# Mutating an antibody Fv against a Fibrobacter phage baseplate plug family protein

The target is a phage baseplate plug family protein from Fibrobacter, or possibly one domain of it: MKSYVVPMSVEGSAYFTQTVNLSGQAFSFRFLWNERDQHFYMDVETTDGKKNSVKLVPNNALLGKSSVTDLGDFYLLSQDSSADPEKIEYSQYGSVWNLYWIPFDQEE

The starting Fv, with VH and VL each numbered sequentially: VH: QVQLQQPGAELVKPGASVKLSCKASGYTSKFFVMHWVKQRPGRGLEWIGRILSIRDSTAYNEKFKSKATLQVDKPSSTAYMQLSSLTSEDSAVYYCARELLGPSRIIAYWGQGTTLTVSS VL: QAVVTQESALTTSPGETVTLTCRSSTGAVTEDNYVNWVQEKPDHLFTGLIGGTSDRAPGVPARFSGSLIGDKAALTITGGQTEDEAIYFCALWYSRTWVFGGGTKLTVL

The predicted pose of the binder on its target:
């Protein structure tokens, strides 16, 4: 299964933007830390649409059905077997917990 | 660090079916890419197929498409492979193996294997 | 269908560098084959070493490196150790299927 890491460099800022190409589609992101609920949120946009205020929670399809894309979804996942999805911290975003793009077409 | 738990052995009769299990552990067990591989003495390794836990998406080696059925039970983080219409050619060690996320498709963590014996 | 070919056996000594190769019957091995290298030690102990041609799995020692050399994939063990005595399989992705090589038995004397 081919998956793509969306970079999150949180050491310097609790708010940042970037544009990346993922499996041939361009995505524009805005990431913002919410101090009240202790999670990162993202706004995501493509030429097809946008979705704002997506909460980055572990182990869930983050877009679901949306106008942003029909080519895949984003997931916040960890490959660390000791990572606790109920105890995610600021410093773990982009290190212990990574944002993945997983396209629907897994066969190339 | 990631452990895949498989039964050590299964003994079954020709013509029957068997369902082999592979239990993933830890918090990463909610999302996994699981491969199944057959090993017979002197015949190397054969890829059977793989399943994605998030979508129940499967891919099969054409040789095994009518023999094997891959399934996932998400609540228990357990992958299953059902083998049907068993013959002596199905006697082998069967491994589950977990592919890491990322662009490199690393098949990193392997179970200890289940030895399947098909005998009268 | 594709056949993946490896040396059947190689012998090395502790501290020496050895290279195992993996050849595809369909042509040159490329990054689109997502070359994997897997180690089998006694008692059915399988460990994935490398995928995507050159990327090491977590915890795999740096003495293991993967590359493409000419038309083949290669696993190089730099400064081999006695515990590296094992069978090494390569696996290649061919659009819809993985194909394993026959395995190389590495002896470290």
């Amino acid at each position: 299964m081919k998956s793509y890491v969306v970079p999150m460099s949180v050491e310097g800022s609790a708010y940042f933007t970037q544009t990346v190409n993922l499996s041939g589609q361009a995505f524009s992101f805005r990431f913002l830390w919410n101090e009240r609920d202790q999670h990162f949120y993202m706004d995501v946009e493509t030429t097809d649409g946008k979705k704002n205020s997506v909460k980055l929670v572990p182990n869930n399809a983050l877009l679901g059905k949306s106008s942003v894309t029909d080519l895949g979804d984003f997931y916040l996942l960890s490959q660390d077997s000791s990572a606790d999805p109920e105890k995610i911290e600021y410093s773990q975003y982009g290190s212990v917990w990574n944002l993945y793009w997983i396209p629907f077409d897994q066969e190339e | 660090q990631v452990q895949l738990q498989q039964p050590g052995a299964e003994l079954v009769k020709p013509g029957a079916s068997v369902k082999l299990s592979c239990k993933a552990s830890g918090y990463t067990s909610k999302f996994f890419v699981m491969h199944w591989v057959k090993q017979r003495p002197g015949r190397g390794l054969e890829w059977i197929g793989r399943i994605l836990s998030i979508r129940d998406s499967t891919a099969y080696n054409e040789k095994f498409k009518s023999k094997a059925t891959l399934q996932v039970d998400k609540p228990s983080s357990t992958a299953y492979m059902q083998l049907s219409s068993l013959t002596s050619e199905d006697s082998a060690v069967y491994y589950c193996a977990r592919e890491l996320l990322g662009p490199s498709r690393i098949i990193a963590y392997w179970g200890q294997g289940t030895t399947l014996t098909v005998s009268s | 269908q594709a056949v993946v070919t490896q040396e059947s056996a190689l012998t090395t000594s502790p501290g020496e560098t050895v290279t195992l190769t993996c050849r595809s019957s369909t042509g040159a091995v490329t990054e689109d084959n997502y070359v994997n290298w897997v180690q089998e030690k006694p008692d059915h102990l399988f460990t994935g070493l490398i995928g995507g041609t050159s990327d090491r799995a977590p915890g795999v020692p740096a003495r293991f490196s993967g590359s493409l050399i000419g038309d083949k994939a290669a696993l190089t063990i730099t400064g081999g150790q006695t515990e590296d005595e094992a069978i090494y399989f390569c696996a290649l992705w061919y659009s819809r299927t993985w194909v394993f090589g026959g395995g190389t038995k590495l002896t470290v004397l």

Nothing here is measured in a lab, as both the structures and the effect of each mutation are computed predictions.

## CDR-H3 at the target's N-terminus

Step 1. Compared with the starting design, the binder carrying VH R105->E shows a gain in predicted affinity. The arginine, in CDR-H3, only rests against target M1. Glutamate keeps that contact, hydrogen bonds to the M1 backbone and reaches target K2. Removing a positive charge beside the target's amino terminus and a lysine plausibly helps, though contacts also change elsewhere, including a new hydrogen bond from VH R55 to target Y75. This design becomes the baseline, the best so far, on which the next mutation is made.

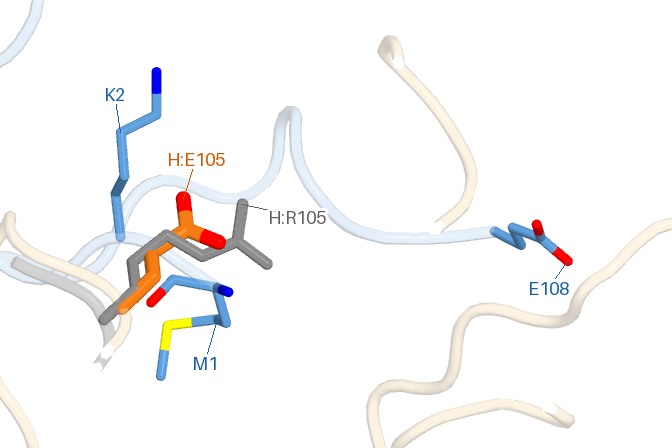
VH R105->E beside target M1, K2 and E108, with the old side chain gray, the new one orange and target residues blue. Here and below, any dashes link polar atoms that lie close in one sampled model; only those that persist from model to model count as bonds in the text.

## CDR-H1 and CDR-H2 along target Y75 to P85

Step 2. For VH F31->L, in CDR-H1, the computed result is a loss of binding relative to the baseline. Both side chains lie against target L77, so the local contacts do not explain the loss. Farther away, VH R55 loses its hydrogen bond to target Y75, and the framework residues VH Y60 and K65 lose their links to target E108.

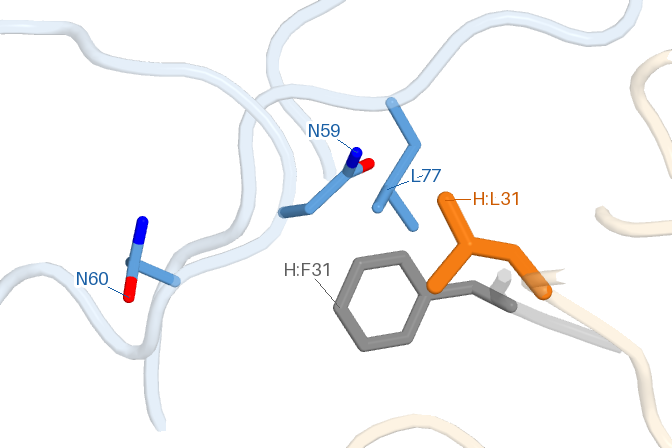
VH F31->L with target N59, N60 and L77.

Step 3. Were the binder to take on VH I54->T, the predicted result would be a large loss of binding. This CDR-H2 isoleucine sits against Y75 on a target strand, and with threonine the binder cannot be placed reliably. A smaller, more polar side chain may cover the aromatic ring poorly, but there is no trustworthy structure to confirm this.

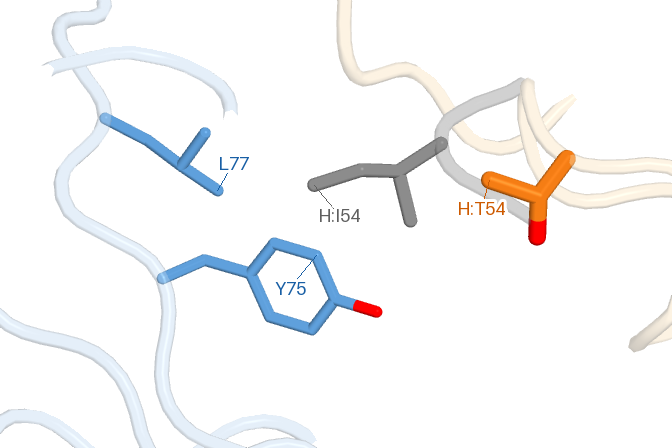
VH I54->T with target Y75 and L77.

Step 4. Against the target, the VH Y27->R variant is predicted to perform about on par with the baseline. The CDR-H1 tyrosine lies along a target loop, touching S81, A83, D84 and P85. Arginine touches only A83 and D84 but forms a salt bridge with the latter, which may offset the lost packing. The mutation is not kept.

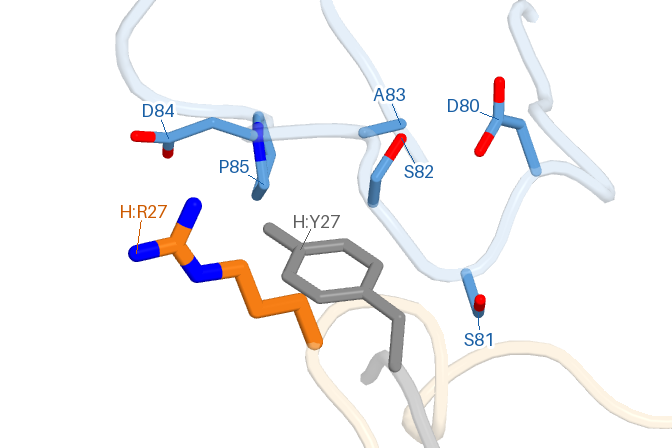
VH Y27->R with the target loop from D80 to P85.

## CDR-H3 at target Q79 and M1

Step 5. In comparison to the baseline, the binder carrying VH L101->W shows a gain in modelled affinity. Leucine contacts target L77, Q79 and Y100, while its backbone hydrogen bonds to Q79. Tryptophan retains all of this and extends to target M1 and I102, suggesting that the broad indole fills this largely hydrophobic surface better. Although VH R55 loses its bonds to target Y75 and E107, the mutation joins VH E105 in the baseline.

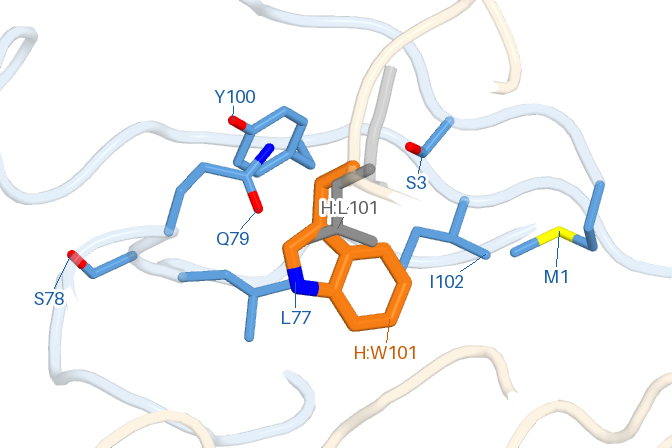
VH L101->W with target M1, L77, Q79, Y100 and I102.

Step 6. Modelling the binding of VH L100->Y gives a loss relative to the baseline. Either side chain rests on target Q79, but with tyrosine the binder shifts, and the backbone pairing with target S81 passes from VH Y27 to T28. The ring finds no new partner and may be too bulky for this spot.

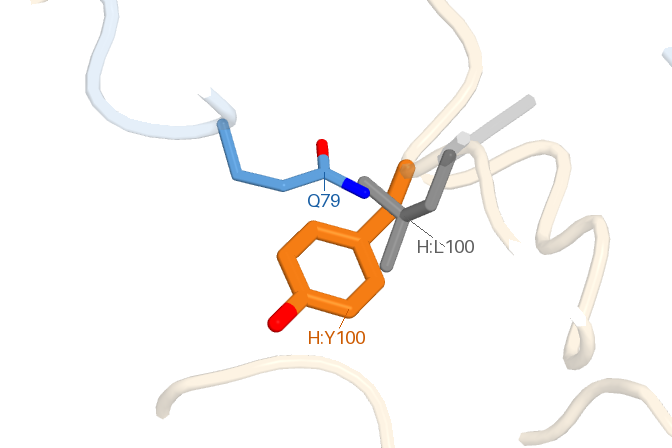
VH L100->Y with target Q79.

Step 7. If the binder took on VH E105->V, a large loss of binding would be expected. Glutamate lies against target M1 and hydrogen bonds to its backbone, whereas valine touches only target K2. The short, branched side chain apparently cannot reach M1, and a new backbone bond between VH G102 and target S3 does not compensate.

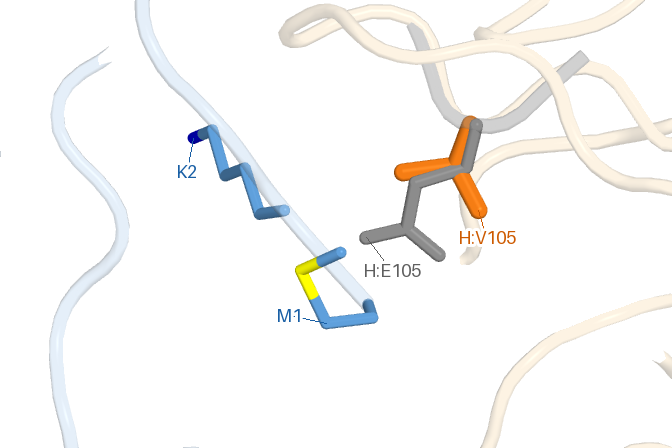
VH E105->V with target M1 and K2.

Step 8. The VH E105->M variant performs about as well as the baseline in the prediction. Methionine gives up the hydrogen bond but contacts both target M1 and K2, while VH R55 regains its salt bridge with target E107. A negative charge therefore seems dispensable here. Across the four residues tried, the likely requirement is to reach M1 without bringing a positive charge. Glutamate stays.

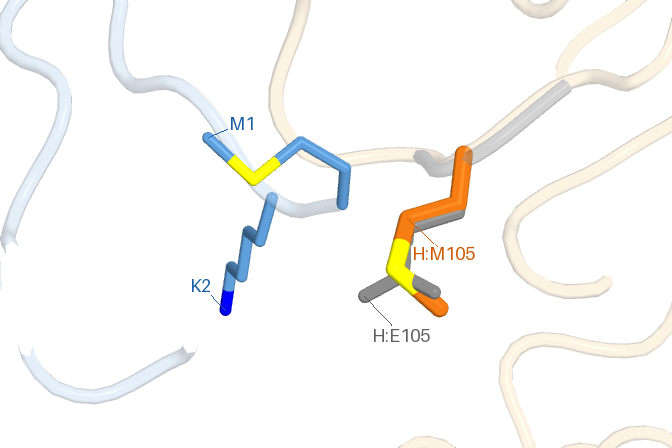
VH E105->M with target M1 and K2.

## CDR-H1 at the target's S81 loop

Step 9. Relative to the baseline, the binder carrying VH Y27->P shows a large loss of predicted affinity. In this baseline the tyrosine runs along target S81 through P85 and forms a backbone hydrogen bond with S81. Proline retains only the contact with S82. It has no amide hydrogen, restricts the backbone and offers little surface, any of which could matter.

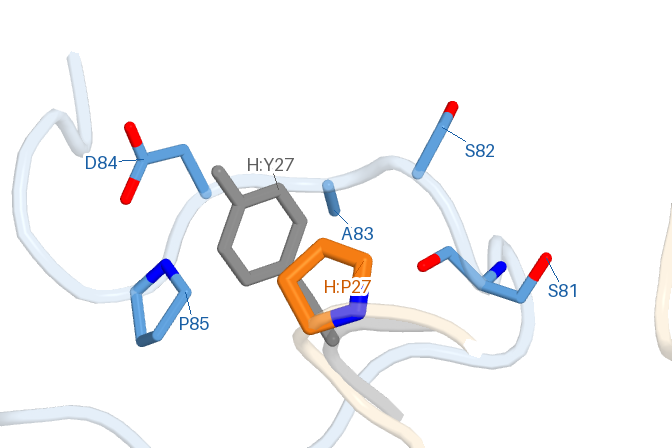
VH Y27->P with target S81 through P85.

Step 10. For VH Y27->H, computed binding falls far below the baseline. Histidine preserves the backbone bond to target S81 and the contacts with S82, A83 and D84, but no longer packs against S81 or P85. The backbone bond alone appears insufficient, and the smaller ring may cover too little of the loop, though the contact change is modest for so large a drop.

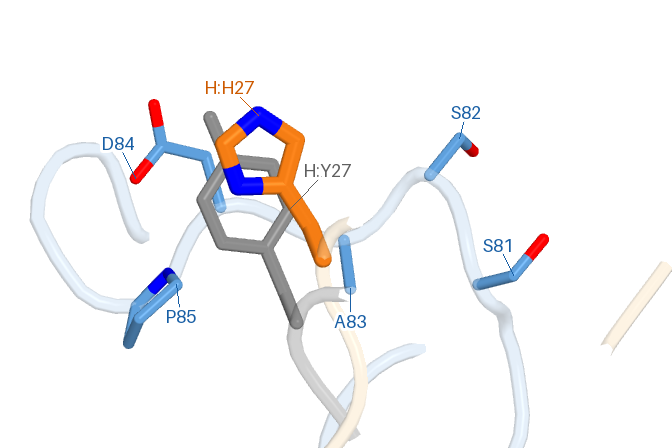
VH Y27->H with target S81 through P85.

## CDR-H2 at the target's C-terminal tail

Step 11. Were VH S57->R introduced, the predicted result would be a loss of binding. Serine hydrogen bonds to target E107. Arginine merely leans on it, forming no salt bridge, and VH R55 loses its packing against target I102. Opposite charges need suitable geometry to pair, and the short hydroxyl seems better placed.

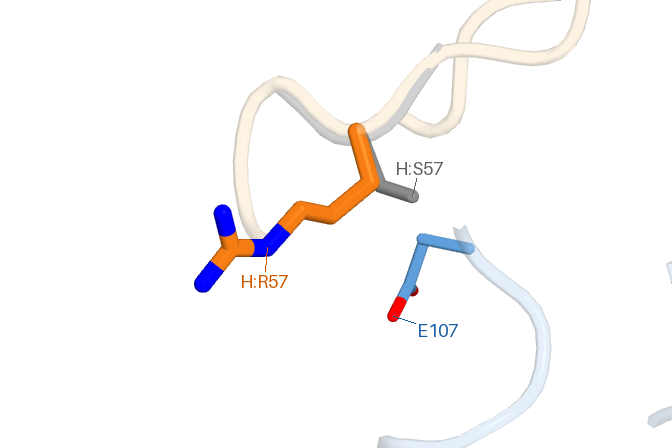
VH S57->R with target E107.

## CDR-H3 near target Q79 and S3

Step 12. Against the target, the VH L100->F variant is predicted to perform worse than the baseline. Phenylalanine contacts target Q79 as leucine does, but the binder moves, and VH T28 and S29 take over backbone pairing with target S81 from VH Y27. The resemblance to step 6 points to the ring's bulk as the problem, more than tyrosine's hydroxyl.

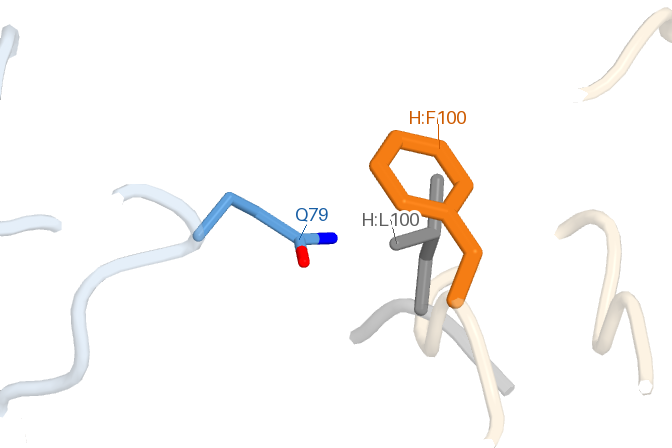
VH L100->F with target Q79.

Step 13. Compared with the baseline, the binder carrying VH P103->L shows lower modelled affinity. Proline only grazes target S3, and leucine finds no consistent partner. The binder again shifts, loosening VH Y27 from the target's S81 loop. Proline probably serves by shaping CDR-H3, which would explain why a residue with so little contact matters.

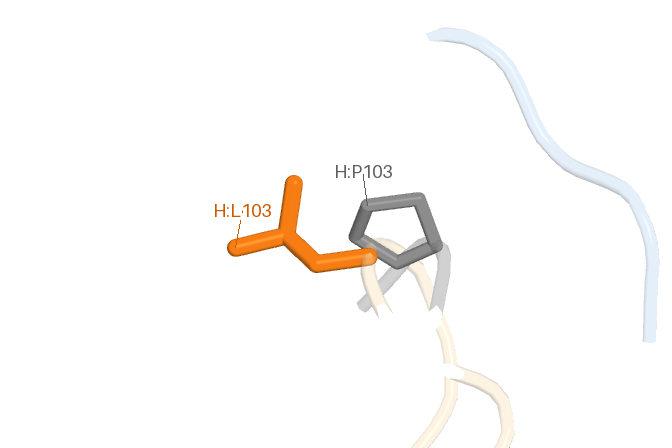
VH P103->L, with the old binder laid onto the new pose and no target residue near enough to draw.

## CDR-H1 from target S81 to N59

Step 14. When binding is computed for VH Y27->W, the result is a large loss relative to the baseline. Tyrosine's backbone bond and its contacts along target S81 to P85 give way to a glancing touch on S81. VH T28 and S29 gain hydrogen bonds to target A83 and N59, respectively, without rescuing the design. The indole seemingly does not fit where tyrosine lies.

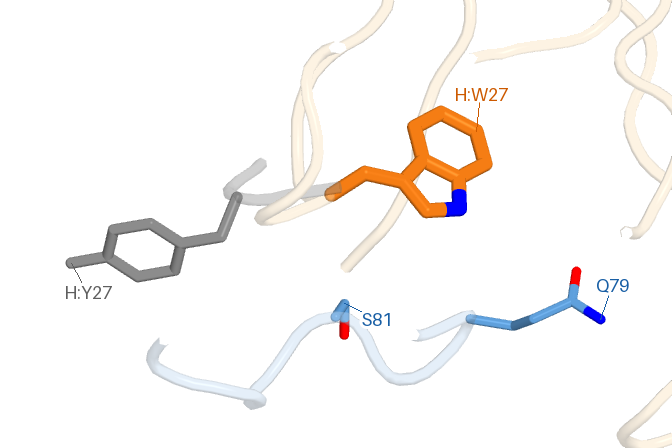
VH Y27->W with target Q79 and S81, the old binder laid onto the new pose.

Step 15. Were the binder to take on VH F31->A, the expected result would be an improvement in binding. Phenylalanine presses against target N59, Y75 and L77, while alanine only brushes N59 and L77. Meanwhile VH Y27 gives up its backbone bond to target S81, and VH T28 gains hydrogen bonds to the backbone of target S81 and S82.

Removing bulk may let CDR-H1 settle against the target loop in a way that leucine, tried on an earlier baseline, does not. Similar T28 bonds also appear in poorer variants, so they cannot be the whole explanation. VH A31 is carried into the baseline.

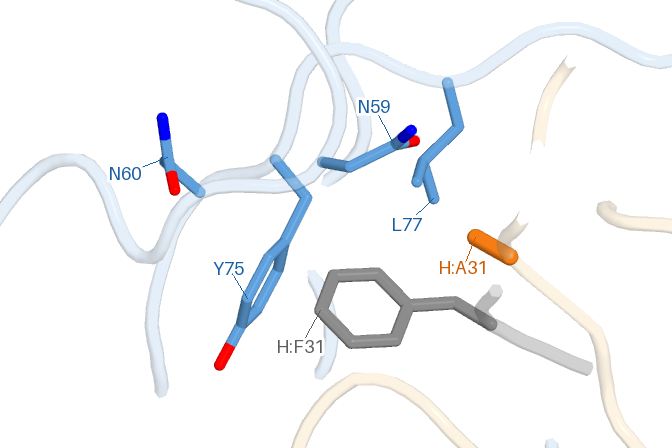
VH F31->A with target N59, N60, Y75 and L77.

## CDR-H3 along target L77 to Q79

Step 16. Tried again with VH A31 in place, the VH L100->F variant is predicted to perform far worse than the baseline. Leucine now hardly meets target Q79, and phenylalanine makes fuller contact. However, hydrogen bonds to the target backbone disappear, from VH W101 to S78, VH G102 to S3 and VH R50 to Q106. The ring appears to gain local packing at the expense of other anchors.

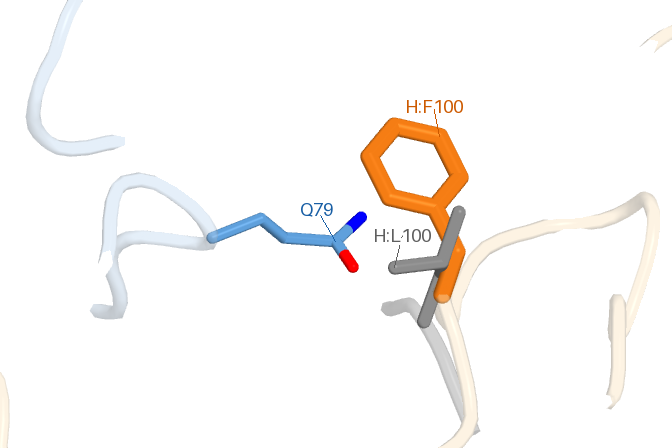
VH L100->F beside target Q79.

Step 17. In comparison to the baseline, the binder carrying the reversion VH W101->L shows a large loss of predicted affinity. Leucine still contacts target L77, Q79 and Y100 and keeps the backbone bond to Q79, but it cannot replace the indole's hydrogen bond to the backbone of target S78. VH T28 also loses bonds to target S81, S82 and A83. Tryptophan is thus favored on two baselines, and here it may also help seat CDR-H1.

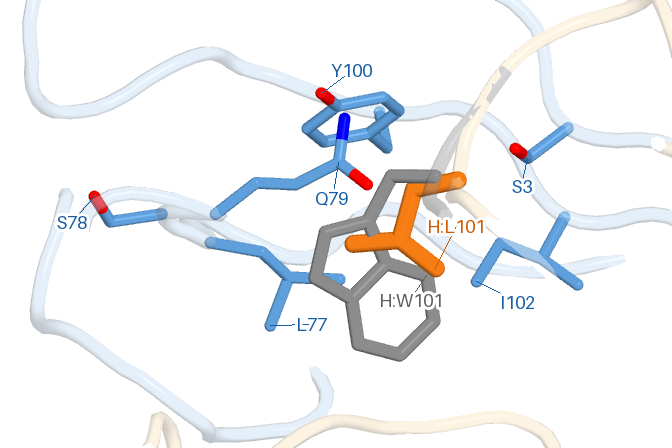
VH W101->L with target L77, S78, Q79 and Y100.

Step 18. For VH R98->Y, at the base of CDR-H3, modelled binding is weaker than the baseline's. Both residues only skim target S78 and Q79, so direct contacts say little. VH Y27 loses its contact with target S81 and VH T28 its hydrogen bonds to that residue, suggesting that arginine supports CDR-H1 indirectly. The mutation is dropped.

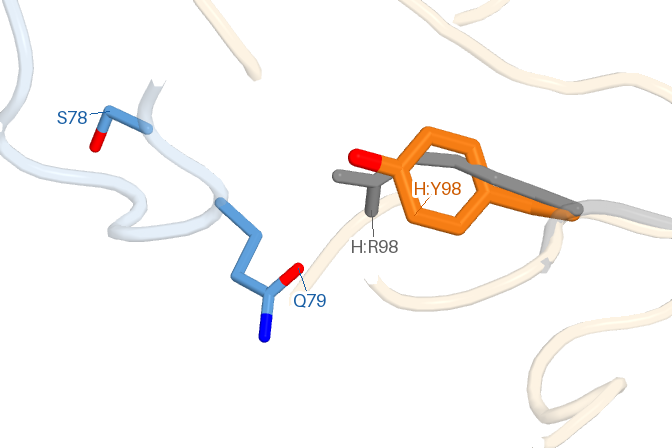
VH R98->Y with target S78 and Q79.

## The whole interface

The best design comes from step 15, combines VH F31->A, L101->W and R105->E, and is predicted to bind far better than the start, with a confidently modelled interface: VH: QVQLQQPGAELVKPGASVKLSCKASGYTSKAFVMHWVKQRPGRGLEWIGRILSIRDSTAYNEKFKSKATLQVDKPSSTAYMQLSSLTSEDSAVYYCARELWGPSEIIAYWGQGTTLTVSS VL: QAVVTQESALTTSPGETVTLTCRSSTGAVTEDNYVNWVQEKPDHLFTGLIGGTSDRAPGVPARFSGSLIGDKAALTITGGQTEDEAIYFCALWYSRTWVFGGGTKLTVL

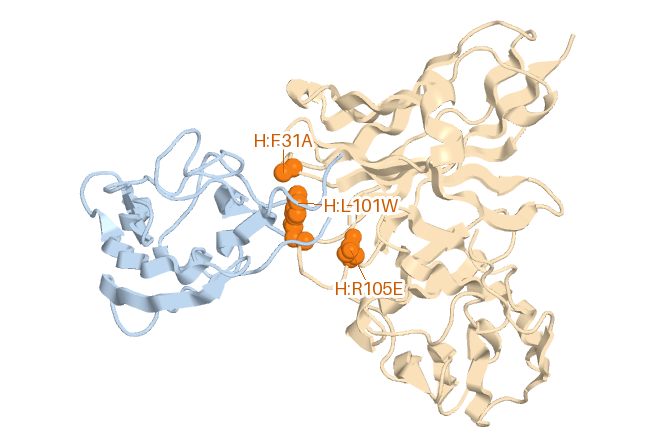
The final complex, with the target pale blue, the binder pale orange and the side chains that differ from the start as orange spheres.

The predictions favor a binder that covers the target's hydrophobic strand surface and hydrogen bonds to the exposed backbone around it. Tryptophan at VH 101 does both, lying on target L77, Q79 and Y100 while bonding to S78, and a hydrophobic isoleucine at VH 54 covers target Y75 and L77. At the target's N-terminus, they favor glutamate or methionine at VH 105, long enough to reach M1 and not positively charged. VH E99 and VL Y34 also contact this end, though neither is tested by mutation.

In CDR-H1, the predictions favor a small residue at VH 31, with VH T28 and S29 bonding to the backbone of the target's S81 loop. Tyrosine suits VH 27, where only arginine matches it, although all the alternatives are tried before VH A31 arrives. At the target's acidic tail, serine is preferred to arginine at VH 57, and the untested VH R55 and K65 supply the salt bridges.

The changes to avoid, on these predictions, are tyrosine or phenylalanine at VH 100, valine at VH 105, threonine at VH 54, leucine at VH 31 or 101, and proline, histidine or tryptophan at VH 27. VH R98 and P103 also look worth keeping, since they seem to hold the binding loops in position despite making little contact themselves.